# Substitutions in a minibinder against the NikR nickel-binding domain

The target is an archaeal protein containing the C-terminal nickel-binding domain of the transcription factor NikR.

Target sequence: MDMSQIITFSADAEFAQRLDTMTKETGYKNRSRFLRDAALNYNEQITSGDLENMEEGDIAEGTMVIYFQHESGKHLEKYRHIGEVNVHSYQHSCLSFSHSCVDTMQLNGKVSSIKSMIKGIRQTEGVDKVQFIISPKRDHGCC

Starting binder sequence: RHIVESRISRNKRGDFVVTAILDEGSTVTLILDKLLFDPGGDLDQDDTEIWAQFAVKIADRLN

Predicted starting complex, target first:
């Protein structure tokens, strides 16, 4: 199939000045190298790294952290009740210095279900950051 | 997806236009506003390939 896609990155003079500052402060040789790595780092965050290497039907277990604005909290509750995801524990806090709410939960479920959950949360307006950290697995141990 | 060729040009505004040509025949084009770069700057071969890889990765995520 022959497919063509066009992606545009726009800028103004104020943003160009910020880019110059960021490039120098982070030790990159030029703006193009800085921007490339920033975009790839953002993409790594949204793909949930380790889950991309697992079979969709495998069970994953880990910690999910969601930073969000208060108004979005009502819209996030449904994602805690996806039937194929078992939420072991849940904590909600308000961070007064950072002006942000944070949810932390330990959960397990099929990789496909966790990916769907992450995607839905990340697309919710007012969500600033979603991260899922897969737990190390042992054959034997505590618990 | 595998990139078999990366190309770079400029449009009439002076923006960089990076085209990634993929092994199944499709293309991804990335238009980079000229203000994202140093005045009078150019993209070398390494930078063109990096931007082509980024373009394909972003395109994959948008689908």
């Amino acid at each position: 199939m022959d497919m063509s896609q066009i992606i545009t990155f726009s800028a103004d003079a104020e943003f160009a000045q910020r880019l110059d500052t960021m490039t120098k402060e982070t030790g990159y040789k030029n703006r193009s190298r800085f921007l490339r790595d920033a975009a790839l780092n953002y993409n790594e965050q949204i793909t949930s790294g380790d889950l991309e290497n697992m079979e969709e039907g495998d069970i994953a277990e880990g910690t999910m952290v969601i930073y969000f604005q208060h108004e979005s909290g009502k819209h996030l509750e449904k994602y805690r009740h996806i039937g194929e995801v078992n939420v072991h524990s849940y904590q909600h806090s308000c961070l007064s210095f950072s002006h942000s709410c944070v949810d932390t939960m330990q959960l397990n479920g099929k990789v496909s279900s966790i990916k769907s959950m992450i995607k839905g949360i990340r697309q919710t307006e007012g969500v600033d950051k979603v991260q899922f950290i897969i737990s190390p697995k042992r054959d034997h141990g505590c618990c | 997806r595998h990139i078999v060729e990366s190309r770079i040009s400029r449009n009439k505004r002076g923006d960089f236009v990076v085209t990634a040509i993929l092994d199944e025949g499709s293309t991804v084009t990335l238009i980079l506003d000229k203000l994202l770069f140093d005045p009078g700057g150019d993209l070398d071969q390494d930078d063109t390939e990096i931007w082509a890889q980024f373009a394909v990765k972003i395109a994959d995520r948008l689908n």

All structures and outcomes here are computed predictions, and none has been tested by experiment.

## The helix and the pairing strand

The first candidate carries W51F in the binder's helix, where Trp51 rests against target Leu35. The substitution is predicted to strengthen binding greatly, and this candidate becomes the parent, the design on which further substitutions are made. Phe51 keeps the contact with target Leu35 and adds Arg36 and Ala39, while the backbone of binder Ile50 gains a hydrogen bond to target Asn43. The smaller ring probably lets the helix sit more snugly.

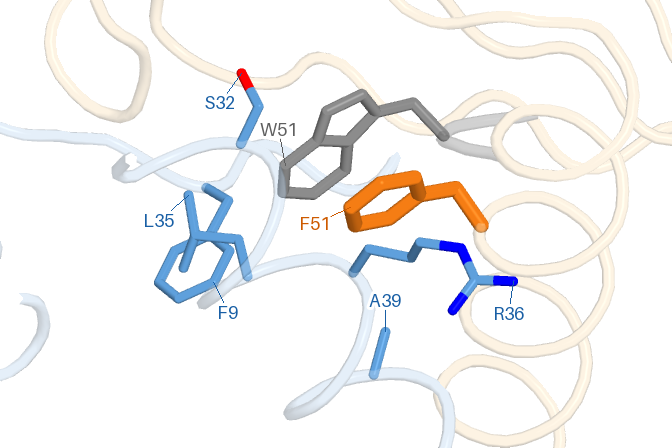
W51F near target Leu35, Arg36 and Ala39, with the old side chain in gray, the new one in orange and target residues in blue. These views use one predicted model apiece and draw its polar contacts as dashes; the text follows the consensus of the predictions, so the two can differ.

V28S alters the binder strand that pairs with the target, at a valine that grazes target Gln5 and Ile7. The candidate ranks worse, so Val28 stays. Ser28 brushes only Gln5, and the cost may lie in losing valine's hydrophobic bulk and its preference for strands.

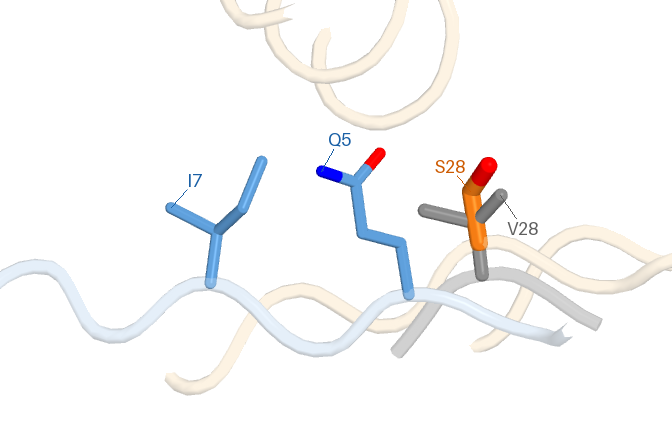
V28S beside target Gln5 and Ile7.

## The loop near target Arg31

Binder Asp38 forms a salt bridge with target Arg31 and a hydrogen bond to its backbone, but also lies near the like charge of target Asp20. D38W leaves the ranking about the same and is not kept. Trp38 bonds to Arg31 through its own backbone, and binder Leu36 trades target Leu19 for Leu35. Relief from repulsion may offset the lost salt bridge.

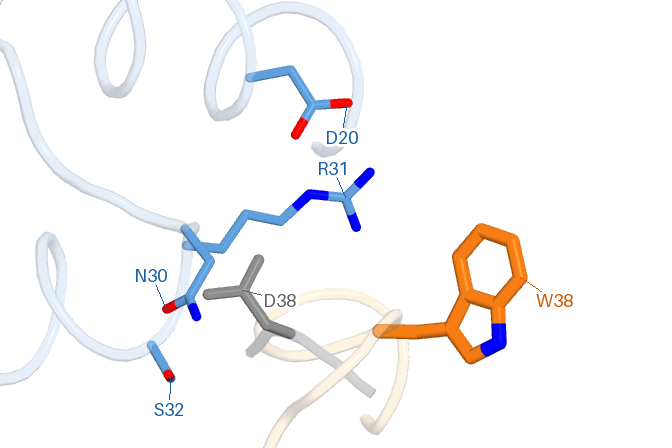
D38W with target Asp20, Asn30, Arg31 and Ser32.

## The helix face and the strand beside it

F54L replaces a binder ring that lies against target Ala39 and Tyr42. The modelled interaction gets weaker, and Phe54 stays. Leu54 reaches only Tyr42, suggesting that leucine is too small to span this patch.

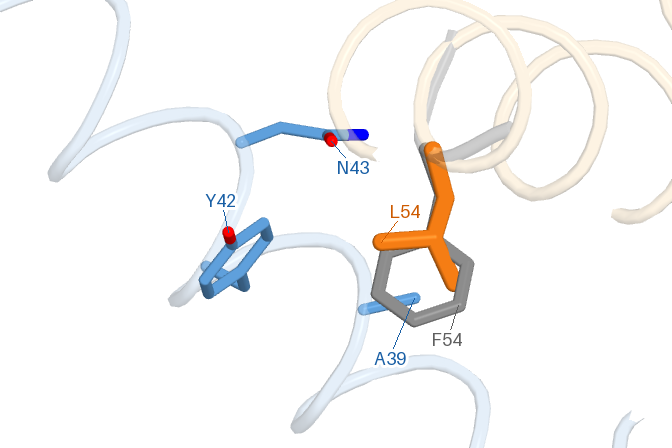
F54L with target Ala39, Tyr42 and Asn43.

Next door, Q53L changes a binder residue in contact with target Asn43. The substitution is predicted to be harmless, but offers no gain and is left out. Leu53 makes the same contact, so the glutamine amide appears unnecessary.

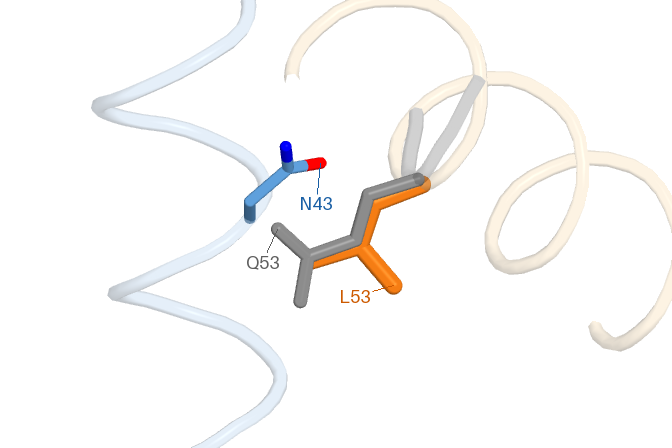
Q53L beside target Asn43.

F51L returns to the binder ring that meets target Leu35, Arg36 and Ala39. By the model, this candidate is far less likely to bind, and it is dropped. It has no reliable placement on the target, so its contacts cannot be read. Leucine may fill the site less well than a flat ring.

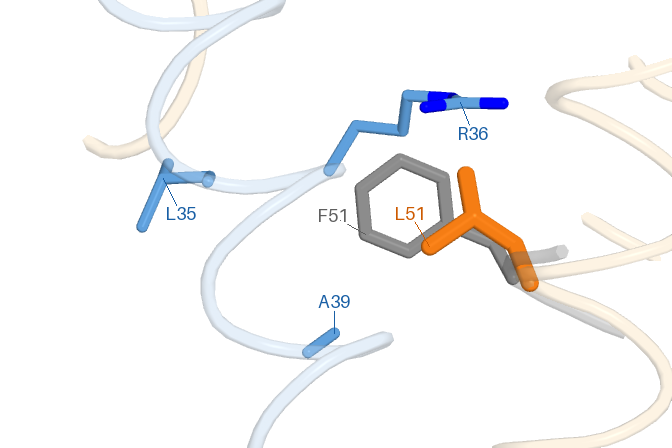
F51L with target Leu35, Arg36 and Ala39.

Farther along the helix, K57Y replaces a lysine lying against target Asn43 and Ile46. The substitution is predicted to be very harmful and is rejected. The model finds no convincing arrangement of the complex, perhaps because a rigid ring cannot fit where a flexible chain does.

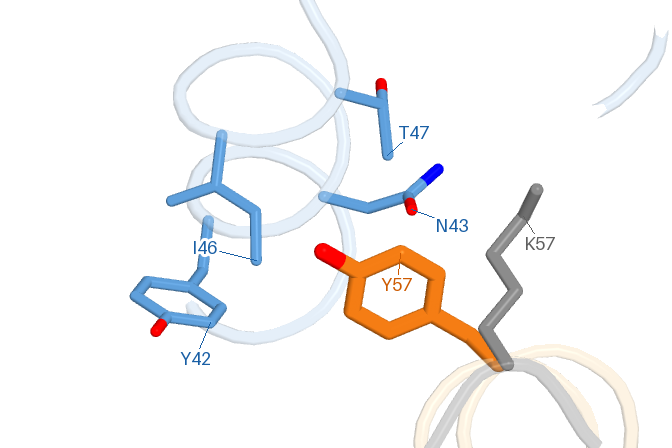
K57Y with target Tyr42, Asn43, Ile46 and Thr47.

In the binder strand, L30F enlarges a side chain that touches target Ile7. The candidate ranks far worse, and the parent keeps Leu30. The binder's position is too uncertain for contacts to explain the result in this parent.

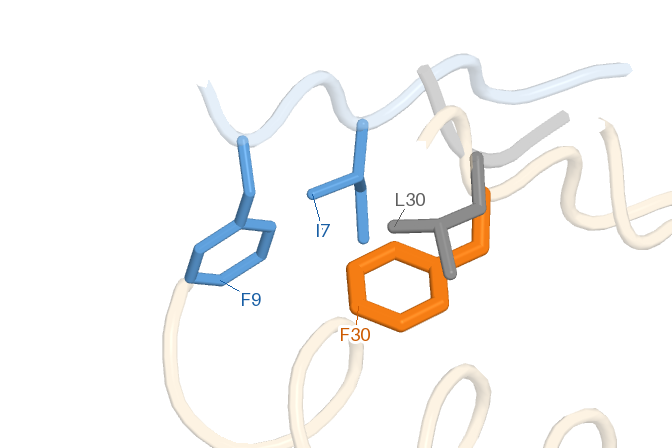
L30F beside target Ile7 and Phe9.

K57N puts a short amide in place of the binder lysine that contacts target Asn43 and Ile46. It is predicted to strengthen binding and joins W51F in the parent. Asn57 forms a hydrogen bond to target Asn43, although the Ile46 contact disappears, as does a hydrogen bond from binder Thr27 to target Ser4. A compact polar partner seems to suit Asn43 better than either lysine or tyrosine.

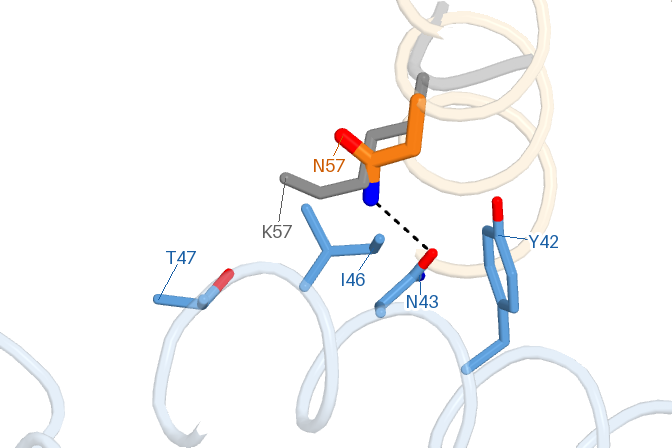
K57N with target Tyr42, Asn43, Ile46 and Thr47.

F51I introduces a branched side chain where binder Phe51 meets target Leu35, Arg36 and Ala39. The modelled interaction becomes much weaker, so Phe51 remains. No dependable bound structure emerges. Taken with leucine and tryptophan, the result suggests that this site needs an aromatic ring of modest size and that hydrophobicity alone is insufficient.

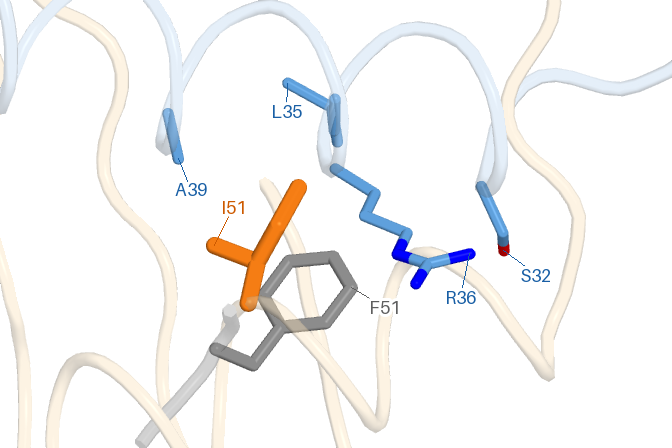
F51I with target Ser32, Leu35, Arg36 and Ala39.

## The loop and the start of the helix

G41D adds a side chain at a binder loop position that has no lasting contact with the target. The candidate ranks better and becomes the parent, now carrying W51F, K57N and G41D. Asp41 lies against target Asn30 and Ser32, forming hydrogen bonds to the side chain and backbone of Ser32. Binder Asp38 settles against target Arg31 but loses its bond to that residue's backbone. The gain plausibly arises because Ser32 is near the start of a target helix, where exposed backbone NH groups welcome a carboxylate.

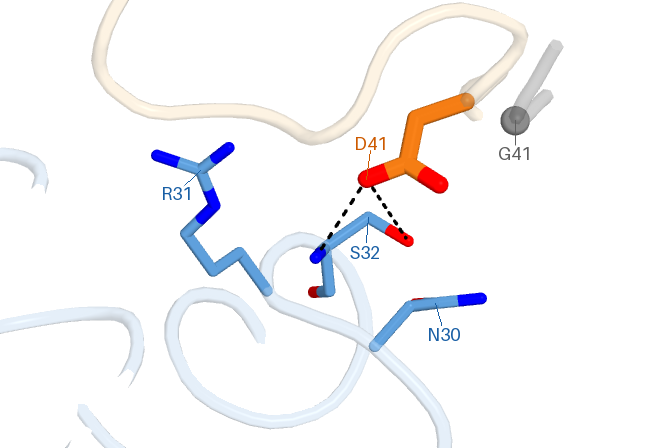
G41D with target Asn30, Arg31 and Ser32.

D46E lengthens an acidic residue of the binder helix that only just reaches target Arg36. Predicted binding is essentially unchanged, and Asp46 stays. Glu46 does form a salt bridge with Arg36, but competition from water and the cost of ordering a longer chain may cancel its value.

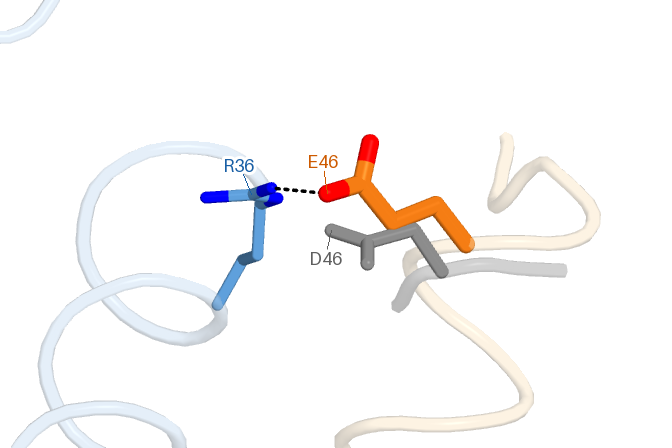
D46E beside target Arg36.

Binder Phe37 rests on target Ser32 and Leu35, and its backbone bonds to target Arg31. Adding a hydroxyl with F37Y is predicted to weaken binding, and the substitution is discarded. Tyr37 merely skims Arg31 and Ser32. The hydroxyl probably keeps the ring from settling against hydrophobic Leu35.

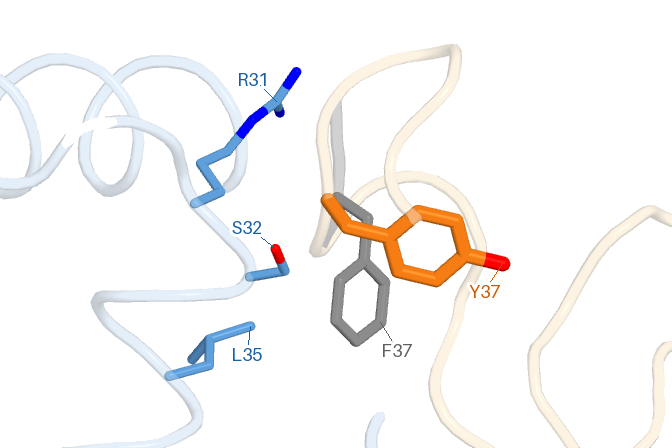
F37Y with target Arg31, Ser32 and Leu35.

## Along the strand and the helix

L30F is now made in the parent that includes Asn57 and Asp41, where binder Leu30 still touches target Ile7. This time the candidate ranks about level with the parent, and it is not adopted. Phe30 contacts target Ile7 and Phe9, while binder Asp41 and Asp47 lose their packing against target Asn30 and Arg36, respectively. The intervening substitutions may help the interface tolerate the ring, though neither can be credited alone.

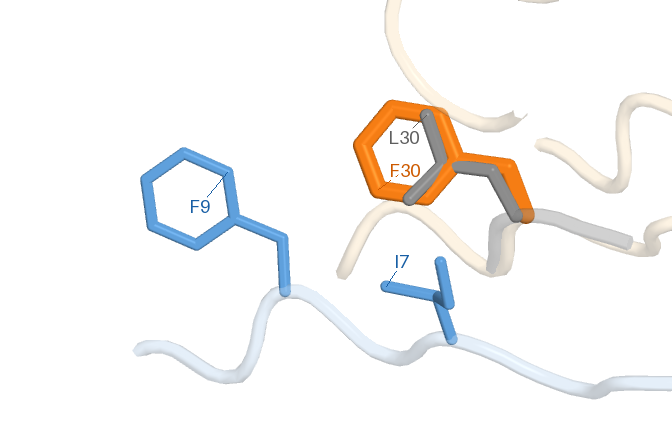
L30F in the later parent, beside target Ile7 and Phe9.

Q53A trims the binder glutamine that leans on target Asn43. By the model, the candidate is about as likely to bind as the parent, which keeps Gln53. Ala53 scarcely reaches Asn43. Together with the leucine result, this implies that the side chain contributes little.

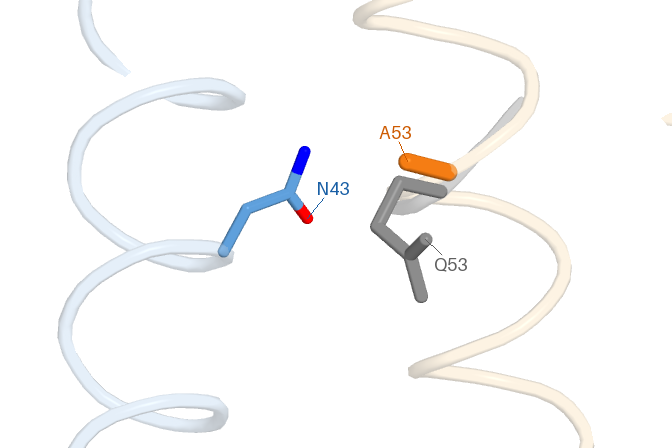
Q53A beside target Asn43.

F54Y adds a hydroxyl to binder Phe54, which contacts target Ala39 and Tyr42 and bonds through its backbone to target Asn43. The substitution is predicted to weaken binding sharply and is rejected. Tyr54 retains the ring contacts, but the backbone bonds from binder positions 50 and 54 to Asn43 vanish. Binder Asp38 and Asp41 also lose packing against target Arg31 and Asn30, respectively, while binder Asn63 gains a hydrogen bond to target Gln5. Such scattered changes suggest that making room for the hydroxyl shifts the binder.

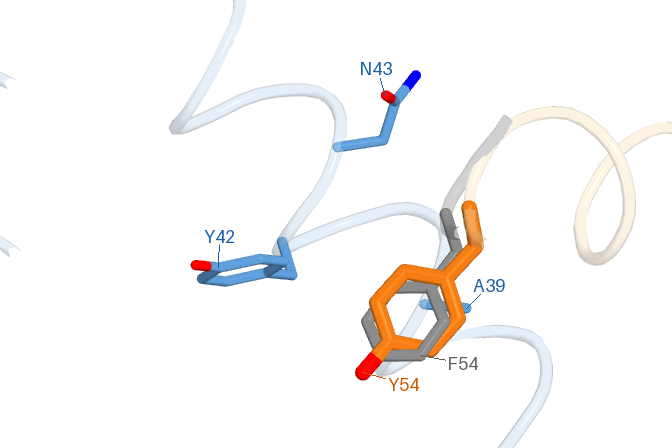
F54Y with target Ala39, Tyr42 and Asn43.

D33Y falls just past the strand, where binder Asp33 pairs its backbone with target Phe9, touches Ser10 and Ala11, and bonds to the Ala11 backbone. The modelled interaction holds about steady, and the parent is retained. Tyr33 preserves the backbone pairing and lies against target Thr8 and Ser10, while binder Leu35 gains contact with target Ala16. The new packing may compensate for the lost hydrogen bond.

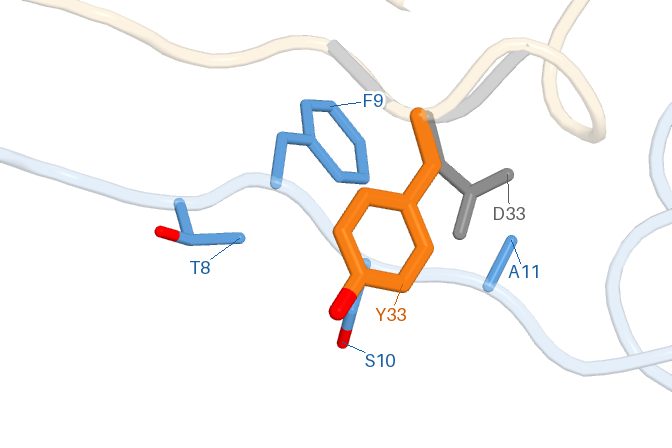
D33Y with target Thr8, Phe9, Ser10 and Ala11.

## The whole interface

The best-ranked design combines W51F, K57N and G41D. By the model, it is far more likely to bind than the starting design, and its interface is predicted with confidence.

Final binder sequence: RHIVESRISRNKRGDFVVTAILDEGSTVTLILDKLLFDPGDDLDQDDTEIFAQFAVNIADRLN

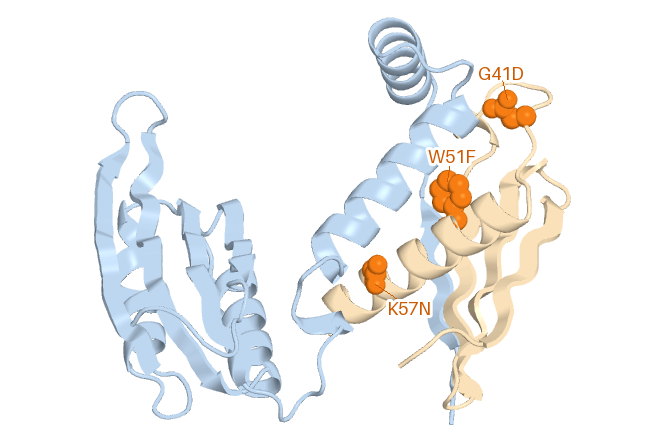
The final complex, with the target in pale blue, the binder in pale orange and the side chains changed by G41D, W51F and K57N as orange spheres.

The predictions favor a binder whose backbone, at Thr27, Thr29, Ile31 and Asp33, pairs with the target from Met3 to Phe9. Hydrophobic side chains suit this strand. Valine is preferred to serine at binder position 28, and leucine is the safer choice at 30, where the effect of phenylalanine depends on the parent.

Against the target helix running through Leu35, Ala39 and Tyr42, the model favors phenylalanine at binder positions 37, 51 and 54. Short polar residues flank these rings, with binder Asp41 bonding to target Ser32 and binder Asn57 to target Asn43. Binder positions 33, 38, 46 and 53 tolerate the replacements tried. The choices predicted to be harmful, and so best avoided, are tyrosine at 37, 54 or 57, leucine at 51 or 54, and isoleucine or tryptophan at 51.